# Designing a nanobody against the ECT4 YTH domain

The target was the YTH domain of ECT4 from Arabidopsis thaliana.

Target sequence: AKFFIIKSYSEDDVHKSIKYNVWASTPNGNKKLDAAYQEAQQKSSGCPVFLFFSVNASGQFIGLAEMKGPVDFNKNIEYWQQDKWTGSFPLKWHILKDVPNSLLKHITLEYNENKPVTNSRDTQEVKLEQGLKVVKIF

Starting nanobody, numbered sequentially along its chain: EVQLVESGGGLVQPGRSLTLSCAASGFTVSTWALGWYRQAPGKQRELVAAIEDERIYYADSVKGRFTISRDNAKNSIYLQMNSLRPEDTALYYCAAGEDGGADYYWGQGTQVTVSS

Folding the sequences together gives this model.
């Protein structure tokens, strides 16, 4: 399995994602996630791409979703409030649960300067070992 | 120690403009998630505008009227507020988090009052 951190500025955008089962990152973020999805699809056993969502300044994570298709770089989500976000991809929300950062901050990412997973930028990859630890706490 | 100090608030008439400033110390604004929040009496604090790297966000209520910016040389964040309305009246806070990180730091706030 592959795991990524998704950061949103707005709970409203997350609520819309839950309602419409779609998400959009920055162009660079979409490129990164699309590449990960394509790589995962090449594996014969079906490798899921999971997304841990957190709203900026909320002090917590709010859910776990899975990419269900590649990024369509030409499909904009007209109800997003953020400019510069183009392209979108389908997802499925698996868990909706407030998980305070205090429960997760002990999990560090050595490949991200040993920062806590809770201090990740949007589209930070979380390697399998740490990703499974985060899921277990969800 | 991370500190954020807001300034530039005041009493203005509807339709006028203000620029809020936030002087940051203890971190480099260029690498952190930065935002302006506001809280009106009896209401919950709400995000007004945010900037992190290439991403800029505005609340629908202020889009087209407010502009967030940063000045890396002065380690400062700004909010240009145009076409002010009475409903923009609030205590405005500067906030910052390391790379969208777990802990956000908050200033003490600067009052903006829009009244005729």
């Amino acid at each position: 399995a592959k795991f990524f951190i998704i950061k949103s500025y707005s709970e409203d955008d997350v609520h819309k994602s839950i309602k419409y089962n779609v998400w959009a990152s920055t162009p660079n973020g979409n490129k990164k996630l699309d590449a990960a999805y394509q790589e995962a699809q090449q594996k014969s056993s079906g490798c899921p791409v999971f997304l841990f969502f957190s709203v900026n300044a909320s002090g917590q994570f709010i859910g776990l979703a899975e990419m269900k298709g590649p990024v369509d770089f030409n499909k904009n989500i007209e109800y997003w409030q953020q400019d510069k976000w183009t392209g979108s991809f389908p997802l499925k929300w698996h868990i909706l649960k407030d998980v305070p950062n205090s429960l997760l901050k002990h999990i560090t990412l050595e490949y991200n300067e040993n920062k806590p997973v809770t201090n990740s930028r949007d589209t930070q990859e979380v390697k399998l070992e740490q990703g499974l630890k985060v899921v277990k706490i969800f | 120690e991370v500190q954020l100090v807001e300034s530039g608030g005041g009493l203005v008439q509807p339709g006028r403009s203000l620029t809020l400033s936030c002087a940051a110390s203890g971190f480099t604004v260029s690498t952190w998630a930065l935002g302006w929040y506001r809280q009106a009496p009896g209401k919950q604090r709400e995000l007004v505008a945010a900037i992190e790297d290439e991403r800029i966000y505005y609340a629908d209520s202020v889009k087209g009227r407010f502009t967030i910016s940063r000045d890396n040389a002065k380690n400062s964040i700004y909010l240009q507020m145009n076409s002010l309305r009475p409903e923009d009246t609030a205590l405005y806070y500067c906030a910052a988090g390391e790379d969208g990180g777990a802990d956000y730091y908050w200033g003490q706030g600067t009052q903006v009052t829009v009244s005729s």

All structures and binding effects here were computed, and only experiments could confirm them.

## The binder's CDR loops

The first variant changed Y to F at position 104, in CDR3, and ranked worse than the starting design, our initial reference. The ring lost its hydroxyl, but neither design had a reliable pose, so contacts offered no explanation.

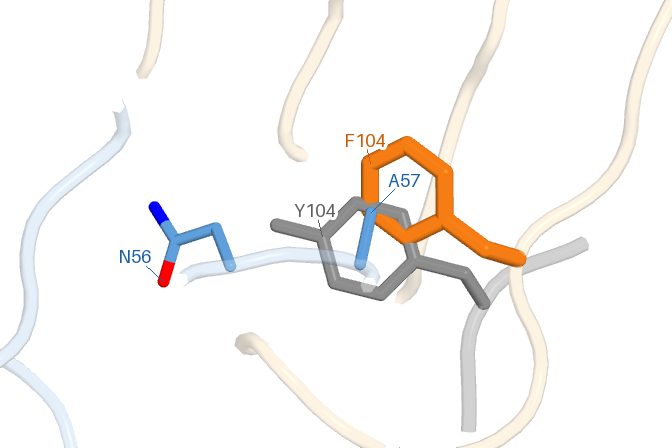
Y to F at position 104 near target N56 and A57, with the old side chain gray, the new one orange and target residues blue. These views use one predicted model apiece and draw its polar contacts as dashes; only those that persist from model to model count as bonds in the text.

G to D at position 101, also in CDR3, was computed to be unfavorable. It added charge and restricted a flexible backbone, though with the pose still uncertain, the cause remained unknown.

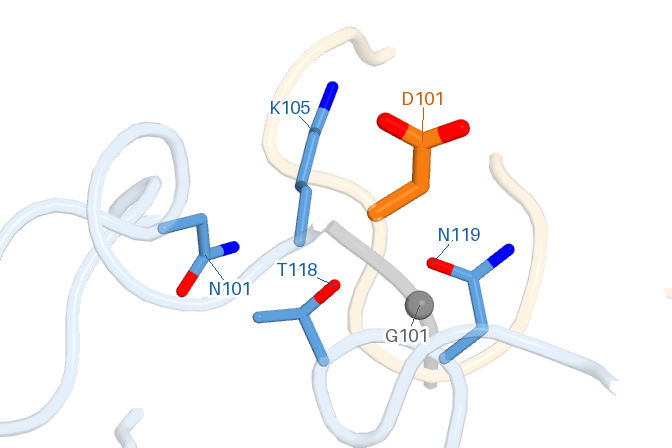
G to D at binder position 101, with target N101, K105, T118 and N119.

Next door, G to H at position 100 left the ranking about the same. The bulkier residue did not settle the pose, and the reference stayed.

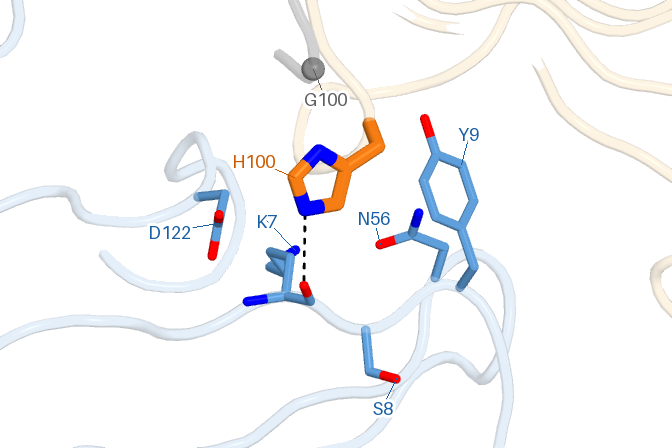
G to H at position 100, with the old binder overlaid on the new pose and target Y9, N56 and D122.

The next variant combined R to L at position 55 in CDR2 with D to P at position 99 and G to S at position 101 in CDR3. It ranked worse. Its placement was again uncertain, and no single substitution could be blamed.

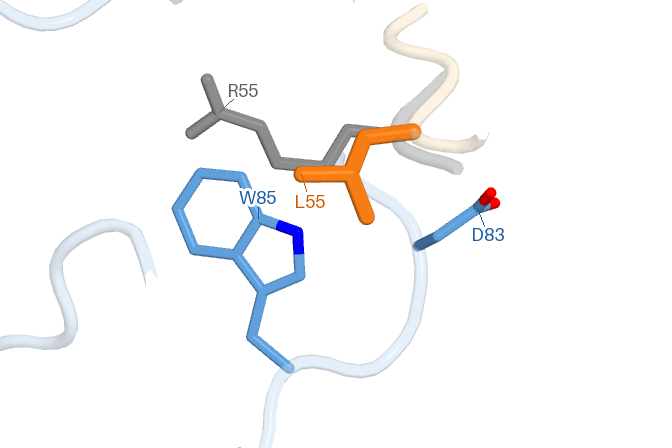
R to L at position 55, with the old binder overlaid on the new pose and target D83 and W85.

Then came A to I at position 33 in CDR1, with G to A at position 97 and Y to F at position 104 in CDR3. Predicted affinity was higher, and this variant became the reference. A credible pose emerged, in which binder F104 rested against target N56 and A57, I33 only grazed N56, and A97 made no consistent contact. This comparison could not divide the credit among them.

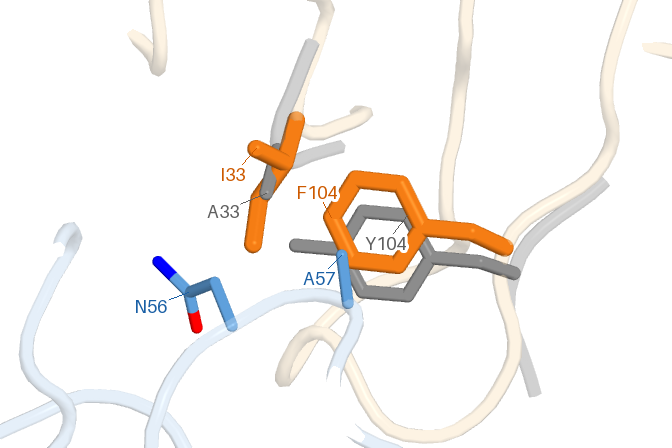
Y to F at position 104 and A to I at position 33, with target N56 and A57.

## CDR2 and the ring at position 104

Y to Q at position 57, in CDR2, was expected to hurt. Binder Y57 had lain against target Y9, and with glutamine the pose became uncertain. A flexible amide probably could not replace the ring's broad packing surface.

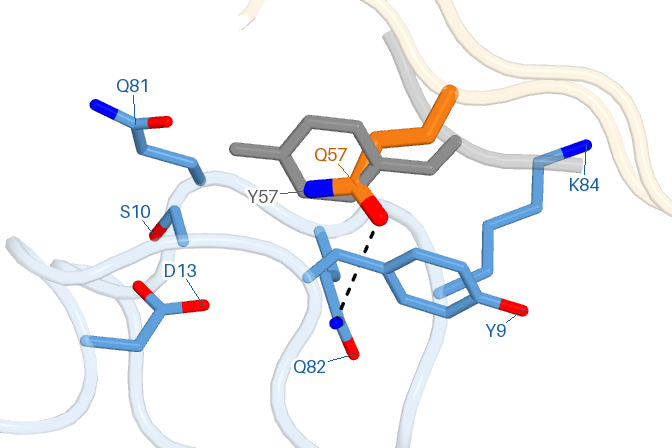
Y to Q at position 57, with target Y9, S10, D13 and Q82.

F to Y at position 104 ranked better and was carried forward. The ring still met target N56 and A57. Elsewhere, binder Y57 gained a hydrogen bond to target S10, and framework D60 formed a salt bridge with target K16, although it also approached the like-charged D12.

The restored hydroxyl showed no hydrogen bond to the target, so its benefit may have been indirect. The reference now differed from the start only by I33 and A97, which suggested that this pair helped, perhaps by shaping the binder's loops.

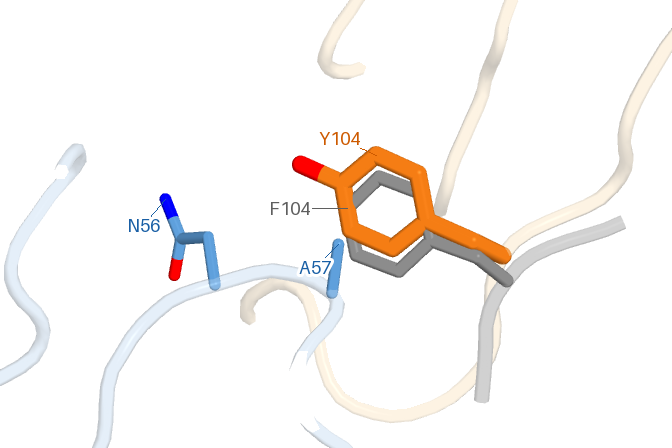
F to Y at position 104, with target N56 and A57.

R to L at position 55, this time alone, was computed to be favorable and joined the reference. Arginine had leaned on target T26, whereas leucine settled against target K84 and W85. A tryptophan ring and the hydrocarbon stem of a lysine plausibly suited a nonpolar neighbor better than a positive one.

The effects spread. Binder Y57 gained a hydrogen bond to target D13, the Y58 backbone bonded to target Q82, and K63 met target Q81. In exchange, CDR3 gave up contacts with target K7 and N119.

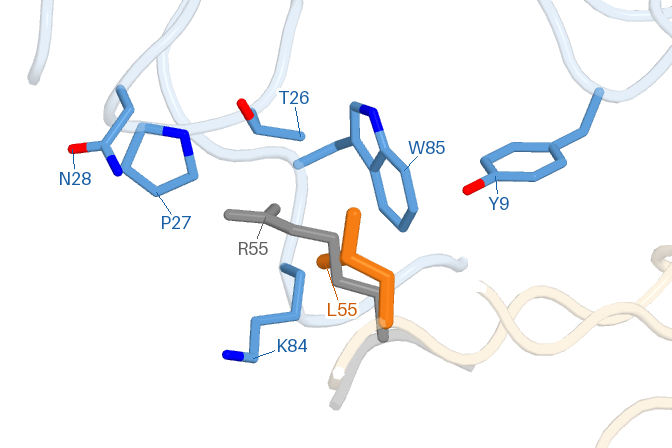
R to L at position 55, with target T26, K84 and W85.

With Y to H at position 57, predicted affinity was lower. Tyrosine had touched target Y9, S10, Q82 and W85 while hydrogen bonding to S10 and D13. Histidine kept only Y9 and Q82, with a hydrogen bond to the latter, and binder L55 lost target W85. Despite new contacts elsewhere, the smaller ring apparently could not span this site.

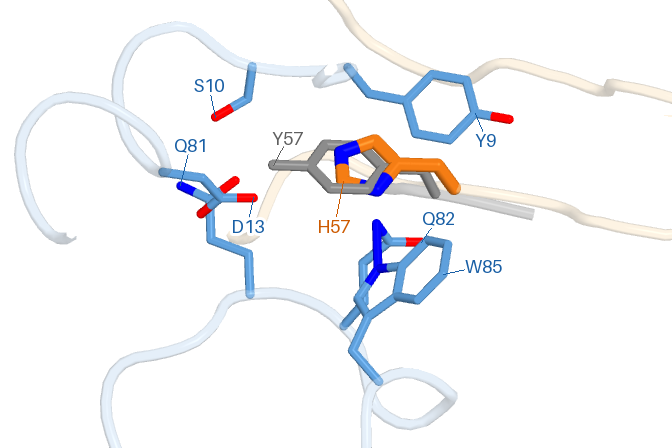
Y to H at position 57, with target Y9, S10, D13, Q82 and W85.

Another variant joined I to F at position 33, L to R at position 55 and D to P at position 99, and it ranked worse. F33 reached target Y9, while R55 hydrogen bonded to target T26 and touched W85. P99 still lay against target R121 but lacked aspartate's salt bridge, and binder E52 and D53 lost their bridges to R121 too. Losing leucine or this charge pairing might have mattered, but the effects were not separable.

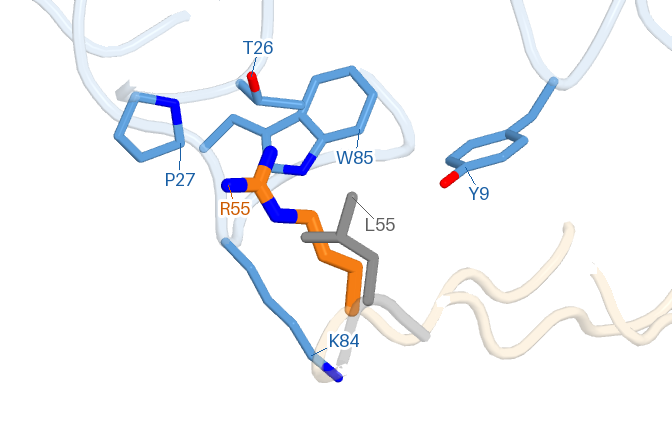
L to R at position 55, with target T26, K84 and W85.

Y to F at position 104, now made on the L55 reference, ranked far worse. Tyrosine had sat against target N56 and A57, whereas phenylalanine left no dependable pose. Every isolated comparison of these rings favored tyrosine, so the earlier combination containing F104 had probably improved in spite of it.

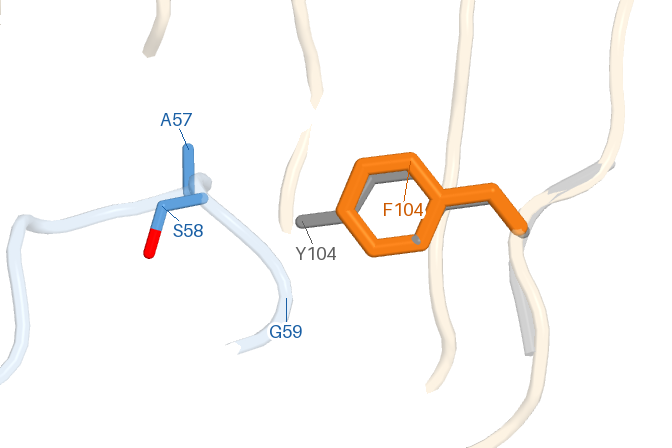
Y to F at position 104, with the old binder overlaid on the new pose and target A57, S58 and G59.

Y to M at position 57 was computed to be strongly unfavorable. Methionine still touched target Y9 and Q82, but lost W85 and the hydrogen bonds to S10 and D13. The binder shifted, breaking the bond between its Y58 backbone and target Q82. Hydrophobic bulk alone seemed insufficient here.

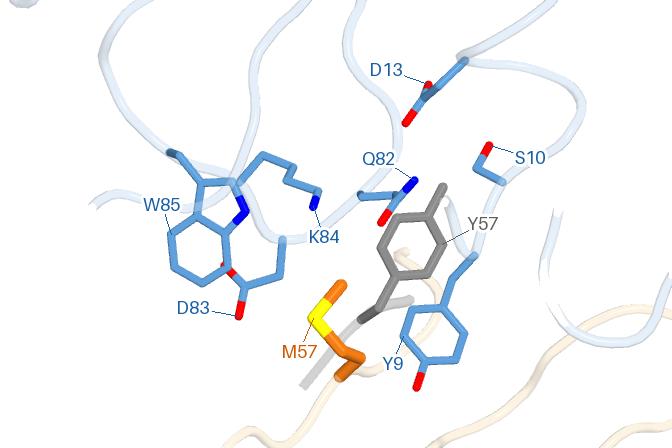
Y to M at position 57, with target Y9, S10, D13, Q82 and W85.

## Around the target's S120 and R121 loop

In CDR3, G to Q at position 100, G to Y at position 101 and Y to N at position 104 together gave much lower predicted affinity. In the reference, G100 had formed a backbone-to-backbone hydrogen bond with target S120, G101 had brushed target N119, and Y104 had covered target N56 and A57. The variant could not be placed reliably. Crowding at the glycines or loss of the ring at 104 could have been responsible.

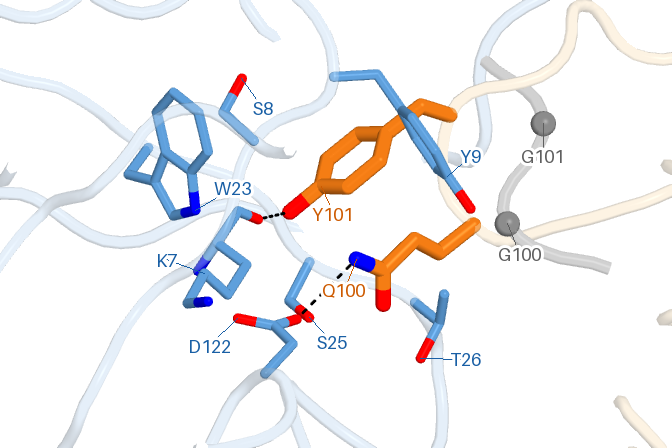
G to Y at position 101 and G to Q at position 100, with the old binder overlaid on the new pose and target K7, Y9, W23 and D122.

E to Q at position 52, in CDR2, was computed to be roughly neutral, and the reference kept glutamate. Glutamine preserved the hydrogen bond to target Y9, while the salt bridges from positions 52 and 53 to target R121 disappeared. Either those bridges contributed little, or new contacts, such as a hydrogen bond from binder D60 to target Q81, compensated.

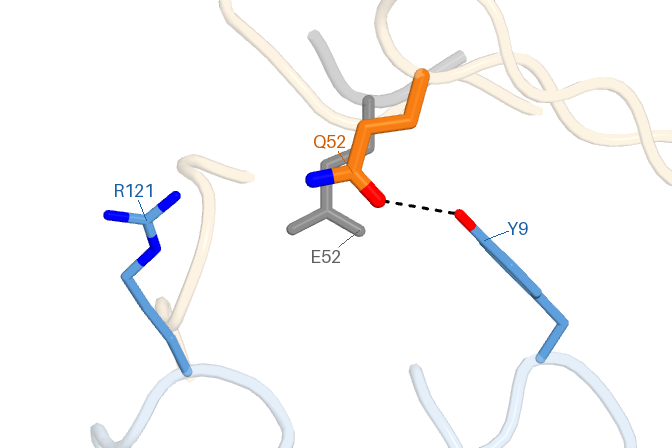
E to Q at position 52, with target Y9 and R121.

## The whole interface

The best design carried A to I at position 33, R to L at position 55 and G to A at position 97. It ranked far better than the start, with moderate confidence in its predicted interface.

Final sequence: EVQLVESGGGLVQPGRSLTLSCAASGFTVSTWILGWYRQAPGKQRELVAAIEDELIYYADSVKGRFTISRDNAKNSIYLQMNSLRPEDTALYYCAAAEDGGADYYWGQGTQVTVSS

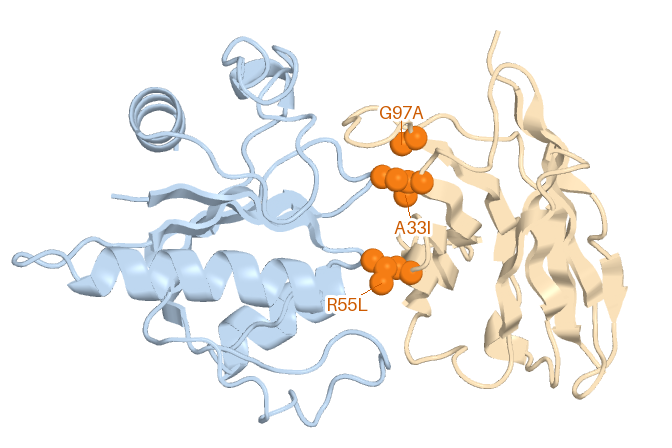
The final complex, with the target pale blue, the binder pale orange and side chains differing from the start as orange spheres.

So what did this target want? The predictions favored tyrosine at binder position 57, combining ring packing on target Y9 and W85 with hydrogen bonds to S10 and D13. They also favored tyrosine at 104 against target N56 and A57, and leucine over arginine at 55 beside target K84 and W85. I33 and A97 were favored as a pair, despite little direct contact.

Acidic binder residues 52, 53 and 99 surrounded target R121, although a neutral amide served about equally at 52. The predictions argued against aspartate at 101 and, less specifically, against combinations placing proline at 99 or enlarging both G100 and G101. Most clearly, they discouraged giving up either Y57 or Y104.